Substitutions in an antibody Fv modelled against an anti-sigma factor antagonist

The starting design was an antibody Fv that sat across a strand and a helix of its target, an anti-sigma factor antagonist from Eubacteriales. All structures and binding outcomes described here came from computation, and none was measured.

Target sequence: MEVMFRSSGNVLITLLRGDIDHHTASALRHTIDQSMKEFGCSDLVMDFSGVGFMDSAGIGVVLGRYKKMVKSGGRICISGCSPHVARLLEMAGVFSLVQQADTQRQAELMLQSAPQMTGEV

Starting design: VH: EVQLVESGGGLIQPGGSLRLSCSASEFTLSDYAMTWVRQAPGKGLEWVSIIFLKGKTKYADSVKGRFSISRDDSRNTLYLQMNSLRAEDTAVYYCARYRSNDGIYPLGAGFDIWGQGTMVTVSS VL: QSALTQPPSASGSPGQSVTISCTGTRSNIGLFNSVSWYQQHPGKAPKLIISEVHKRASGVPARFSGSKSGNRASLTVSGLQTEDEADYYCSSYDVDTGTTVFGTGTKVTVL

Co-folded model of the target and the binder:
Amino acid sequence: MEVMFRSSGNVLITLLRGDIDHHTASALRHTIDQSMKEFGCSDLVMDFSGVGFMDSAGIGVVLGRYKKMVKSGGRICISGCSPHVARLLEMAGVFSLVQQADTQRQAELMLQSAPQMTGEV
Amino acid sequence: EVQLVESGGGLIQPGGSLRLSCSASEFTLSDYAMTWVRQAPGKGLEWVSIIFLKGKTKYADSVKGRFSISRDDSRNTLYLQMNSLRAEDTAVYYCARYRSNDGIYPLGAGFDIWGQGTMVTVSS
Amino acid sequence: QSALTQPPSASGSPGQSVTISCTGTRSNIGLFNSVSWYQQHPGKAPKLIISEVHKRASGVPARFSGSKSGNRASLTVSGLQTEDEADYYCSSYDVDTGTTVFGTGTKVTVL
């Protein structure tokens, strides 16, 4: 499994390639959490464009990150899901909680468009 | 050319302090994660410290509490402040750049630019 | 923190192949393609030769190749040349500690 990171302002973009299953899920959660700290990001994009197959452990990774982001006051968006992966997440009710975008760039822009009350508009 | 140049090494007594500098040419330090790696004479490479794009730092357990990594963005220079030096800190100290592909950081990218090293000798 | 384990030395004649092992754990080698390899000639800085287990750095000859299986990464130097005589280090990111670790190093001798 390959994992790559990019930051844009307060948004960490995580690029995933390979399968997500119970063997990789715990390490993926931990690596994302470490990279959020390392890059100083408060918001998360998980890009699924390189994910071929995902089981229920993958659903757990997404929901776990949602819960962590809510607790910290951050936001999460998912991008690039194949029709099969999107159906799995939809059937699990993930999209009632987590925003979806077609592309990584769209997800990044969605999280950057929310107002931050820093005195700037 | 893209280059890193270390300086500030020398001979110091145990318990002393030194500050190493690493000057970058033809790239902006704050666009990259920057690291220090040391190599004792006749020994292998040992990771020492890293500073990330927004200033988050990490240290090896062997130097935690004694060494401090920092950078000055206006001078495009990386620093390693070394306090309470010990004989086992004797090494060549390299600064190195974590590789980035247009702002994308693969987990296994590695360190693509290294300086020539500066020697630190801690001896009574 | 434990270093990645490499054999202390390896040797071969010109034109032969040498393979260097790098043994770690699930958290630093097994789970992700996080291994990089460095060549260091005497008195010189290390030079990145392989990233992400398999990917040659720019300008590195095709005779250098990397792979992994389980918790063990390997560097192979085929068609060995005299300039390949150097020290070789593996390195990886440990996902449990969030830190970089280096291998113990392997001295390659060309006979």

Residues are numbered sequentially along each chain, not by an antibody scheme. The prefixes H: and L: mark the heavy and light chains, and unprefixed residues belong to the target.

CDR-H3 lay along the target's N-terminal strand, where H:Y105 and H:L107 made backbone-to-backbone hydrogen bonds with F5 and V3. CDR-H2 gathered around E38 at the end of the helix and reached the loop residues G9 and G40. The light chain covered the start of the strand and the stretch from H23 to E38. This design was the first baseline, and each mutant was built on and compared with the baseline then in place.

The first mutant carried H:I104→P in CDR-H3, and its predicted effect was strongly negative. The isoleucine had rested against M4 and R6 on the target strand. With proline, the complex could not be modelled reliably, so there were no new contacts to read. Proline restricts the backbone and offers less reach than isoleucine, so it may have both weakened that packing and distorted the loop beside the H:Y105 backbone bond.

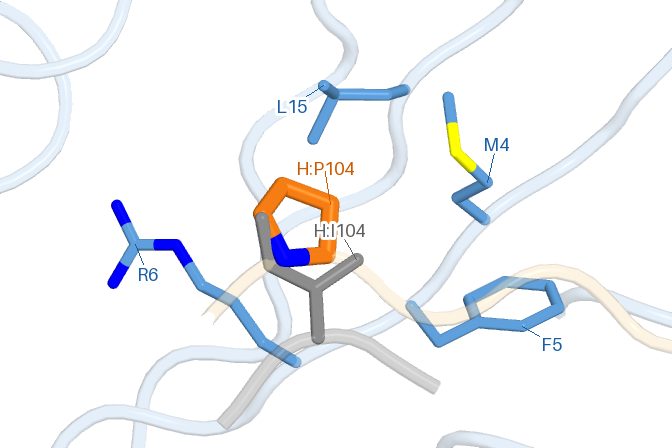
H:I104→P with target M4, F5, R6 and L15, showing the old side chain in gray, the new one in orange and target residues in blue. In every panel, a dashed line is a polar contact in that particular model; the description keeps to bonds found in a majority of the models.

Two positions along, H:P106→G was neutral in the prediction. Proline had packed against M4, whereas glycine only grazed V3 and M4. Losing the ring cost nothing evident, which suggested that neither its rigidity nor its contact with M4 was essential. The baseline was retained.

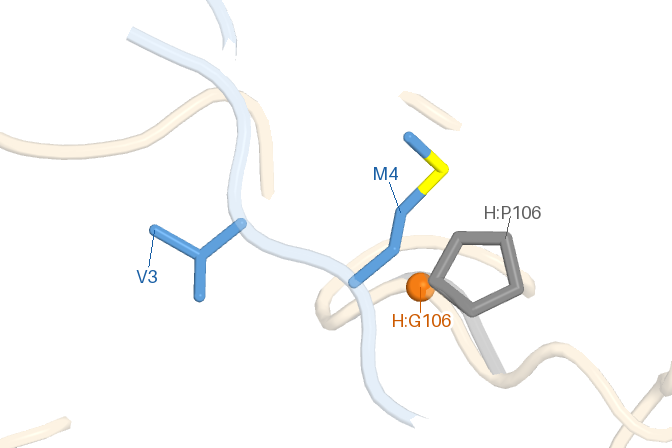
H:P106→G with target V3 and M4.

L:V95→P, in CDR-L3, also left predicted binding essentially unchanged. The valine's backbone had hydrogen-bonded to target H30. Proline lacked that bond and only brushed the helix at A27, H30, T31 and Q34, while L:R26 gained a hydrogen bond to H23. The gain may have offset the loss, but the substitution was not kept.

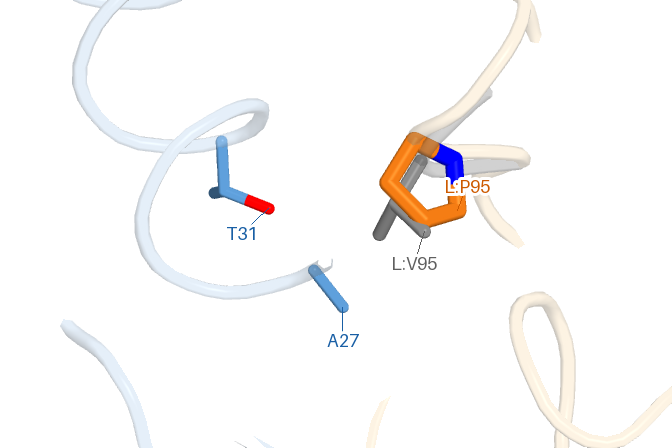
L:V95→P with target A27 and T31.

For the pair H:K58→R/H:P106→L, the predicted effect was negative and large. H:K58 had lain against E38 and formed a salt bridge with it, and H:P106 had touched M4. The mutant gave no trustworthy binding arrangement. Arginine keeps the positive charge but has a broader tip that might not fit, and leucine might crowd the strand at a position that had tolerated glycine. Because the substitutions came together, neither could be blamed individually.

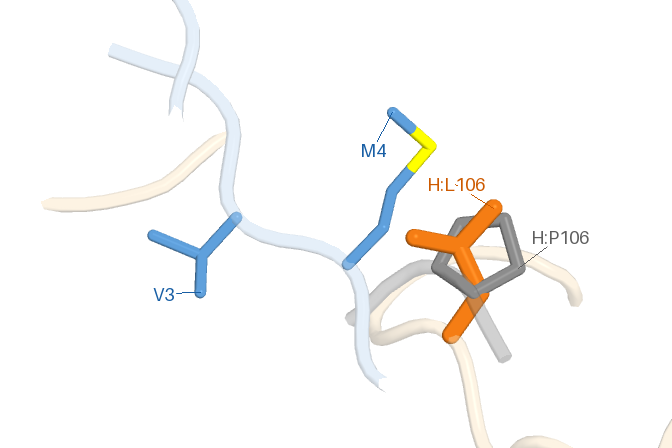
H:P106→L with target V3 and M4, the mutant superimposed on the earlier design's pose.

H:L53→Y in CDR-H2 made no appreciable difference to predicted binding. Leucine had made only glancing contact with F39, while tyrosine packed against it and hydrogen-bonded to S7. Its neighbor H:K54 also came to rest on F39, but lost its hydrogen bond to the G40 backbone. The new contacts apparently came at the expense of an existing one, and the baseline stayed.

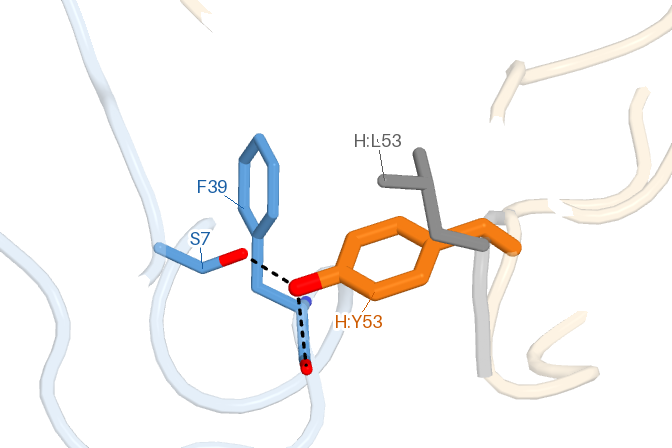
H:L53→Y with target S7 and F39.

With H:A109→G in CDR-H3, the predicted effect was positive. Neither alanine nor glycine made lasting contact with the target, but elsewhere L:L31 began packing against T24 on the helix. Removing a methyl group and freeing the backbone may have let the loops settle differently, although the contacts did not establish a mechanism. This mutant became the baseline.

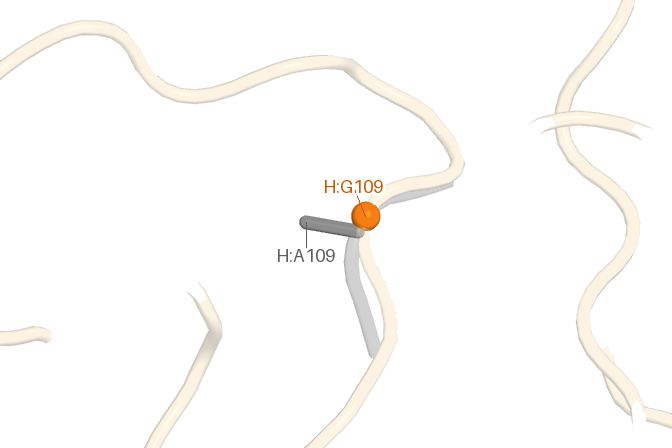
H:A109→G, with no target residue near enough to be drawn.

H:K54→N, in CDR-H2, had a sharply negative predicted effect. Lysine had hydrogen-bonded to the backbones of G9 and G40, linking separate target loops. Asparagine bonded instead to the backbones of K37 and E38 and packed against F39 and G40. It still made contacts, but no longer bonded to G9. The long, charged lysine was probably better suited to reaching backbone carbonyls in both loops, and the substitution was discarded.

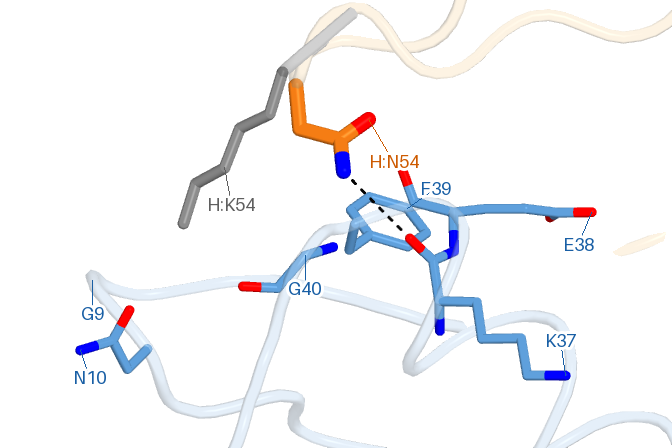
H:K54→N with target G9, N10, K37, E38, F39 and G40.

The prediction for L:G98→S in CDR-L3 was positive. Glycine and serine alike only skimmed Q34 and E38, so the contacts in this comparison did not explain the gain. Serine adds a small hydroxyl group and narrows the backbone's range of shapes, either of which might have helped. It joined H:G109 in the baseline.

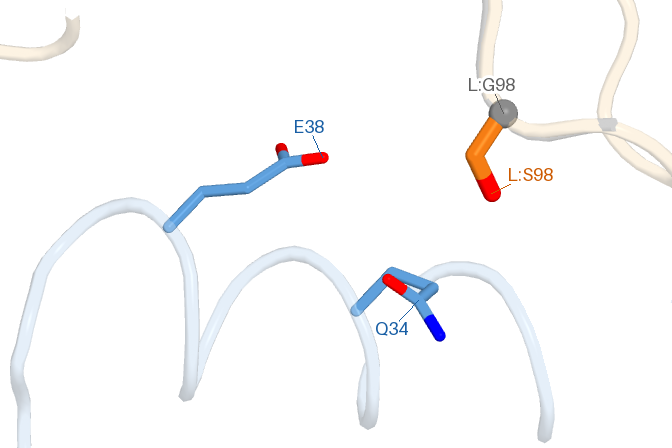
L:G98→S with target Q34 and E38.

Next came H:K54→Y, whose predicted effect was heavily negative. In this baseline the lysine bonded to the G9 backbone and lay against G40, whereas the tyrosine mutant could not be placed on the target with confidence. Tyrosine is long, but also rigid and uncharged. Taken with the asparagine result, this suggested that the site needed lysine's combination of reach, flexibility and charge, so lysine stayed.

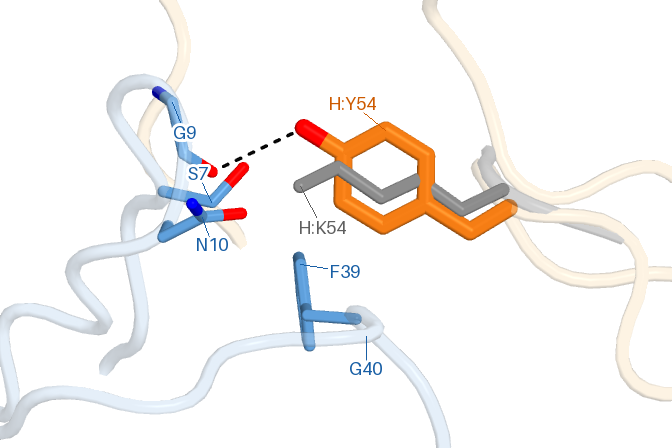
H:K54→Y with target S7, G9, N10, F39 and G40.

The double mutant H:A33→L/H:K56→N produced a positive predicted effect. In CDR-H1, alanine had made no sustained contact, while leucine reached F39. In CDR-H2, lysine had simply packed against E38, and asparagine kept that packing while hydrogen-bonding to the K37 and E38 backbones. H:F52 also gained contact with F39, and H:L107 with T31. A nonpolar side chain suits a phenyl ring, and an amide suits the free carbonyls at a helix end, so either substitution could have contributed. Both entered the baseline.

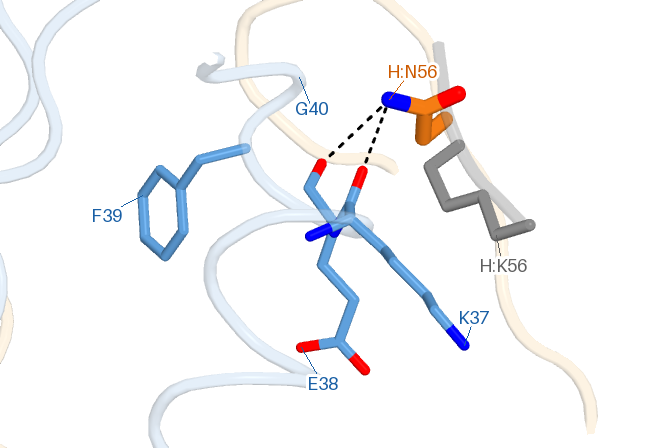
H:K56→N with target K37, E38, F39 and G40.

H:L53→Q was predicted to be neutral. Leucine by now packed against F39, and glutamine did the same, although H:N56 lost its hydrogen bonds to the K37 and E38 backbones. Position 53 had thus accepted both an aromatic and a polar replacement. The result also hinted that the H:N56 bonds were not indispensable. Leucine was kept.

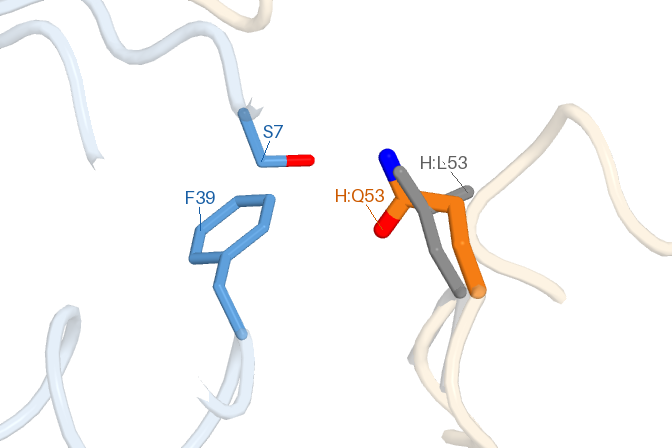
H:L53→Q with target S7 and F39.

Combining H:K54→Y/L:F32→S gave a large negative effect in the prediction. The lysine had bonded to the G9 and G40 backbones, and the CDR-L1 phenylalanine had covered a nonpolar patch formed by M1, V3 and A27. No dependable model of the mutant complex emerged. A small polar serine would be expected to cover that patch poorly, but H:K54→Y had already been very damaging alone, so the cost of L:F32→S remained unknown. The baseline stood.

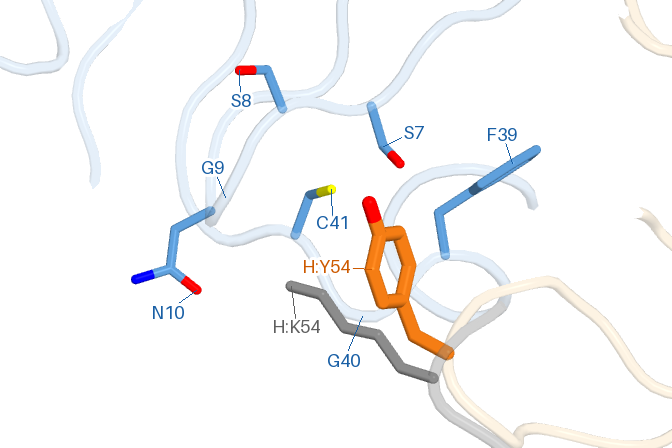
H:K54→Y with target S7, S8, G9, N10, F39, G40 and C41, the mutant superimposed on the earlier design's pose.

Predicted binding held level with H:L33→I. Isoleucine packed against F39 as leucine had, though H:F52 lost its own contact with that ring. The position seemed to accept either branching pattern in a nonpolar side chain of this size, and leucine remained.

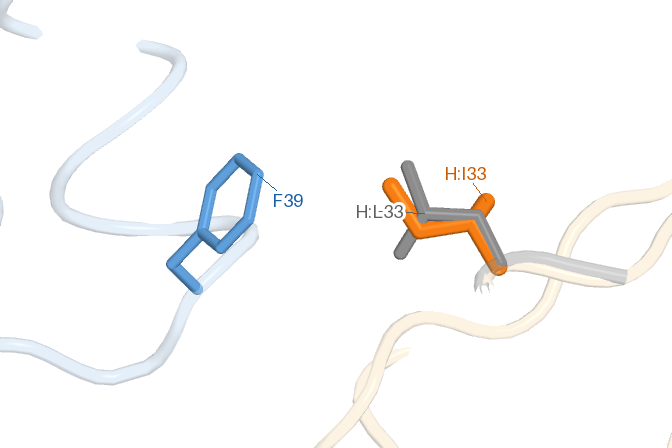
H:L33→I with target F39.

H:D112→E, at the base of CDR-H3, had a neutral predicted effect. Neither acid engaged the target consistently. Adding one methylene while keeping the charge evidently mattered little this far from the interface, and the substitution was not adopted.

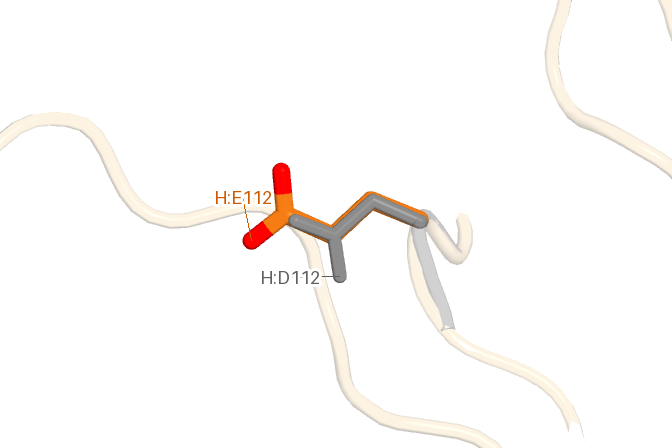
H:D112→E, with no target residue near enough to be drawn.

The best design overall was therefore the baseline carrying H:A33→L/H:K56→N/H:A109→G/L:G98→S. Its predicted binding was far better than that of the start, and its interface was modelled with confidence. In this model L:S98 hydrogen-bonded to H30, a possible role that had not been apparent when the serine was introduced.

Final design: VH: EVQLVESGGGLIQPGGSLRLSCSASEFTLSDYLMTWVRQAPGKGLEWVSIIFLKGNTKYADSVKGRFSISRDDSRNTLYLQMNSLRAEDTAVYYCARYRSNDGIYPLGGGFDIWGQGTMVTVSS VL: QSALTQPPSASGSPGQSVTISCTGTRSNIGLFNSVSWYQQHPGKAPKLIISEVHKRASGVPARFSGSKSGNRASLTVSGLQTEDEADYYCSSYDVDTSTTVFGTGTKVTVL

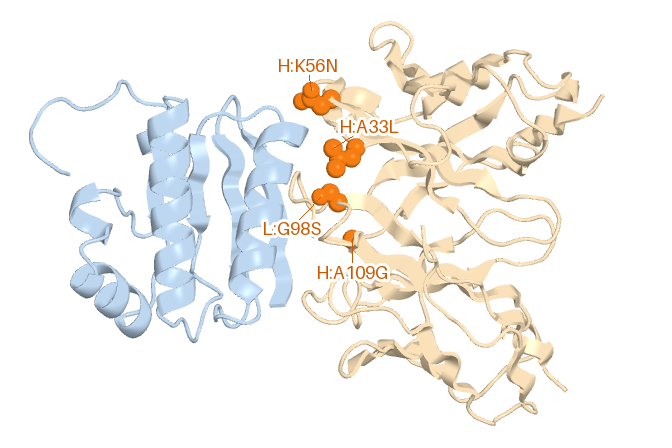
The whole final complex, with the target in pale blue, the binder in pale orange and side chains that differ from the start as orange spheres.

For this target, the predictions favored a CDR-H3 that paired with the backbone of V3 and F5, with isoleucine at H:104 against M4 and R6. They favored lysine at H:54 to reach the G9 and G40 backbones. The best model surrounded F39 with nonpolar and aromatic side chains at H:33, H:52, H:53 and H:105, and met E38 with an amide at H:56 and a lysine at H:58. Its L:F32 covered M1, V3 and A27, though neither that residue nor H:K58 was tested alone. Glycine at H:109 and serine at L:98 were also preferred, for less certain reasons.

The substitutions to avoid were proline at H:104, asparagine or tyrosine at H:54, and the pair H:K58→R/H:P106→L. Positions H:53, L:95 and H:112 tolerated the replacements tried without benefiting from them. Across these mutants, an added contact did not guarantee better predicted binding, and the predictions favored designs that kept both the strand pairing and the lysine's reach to the target loops.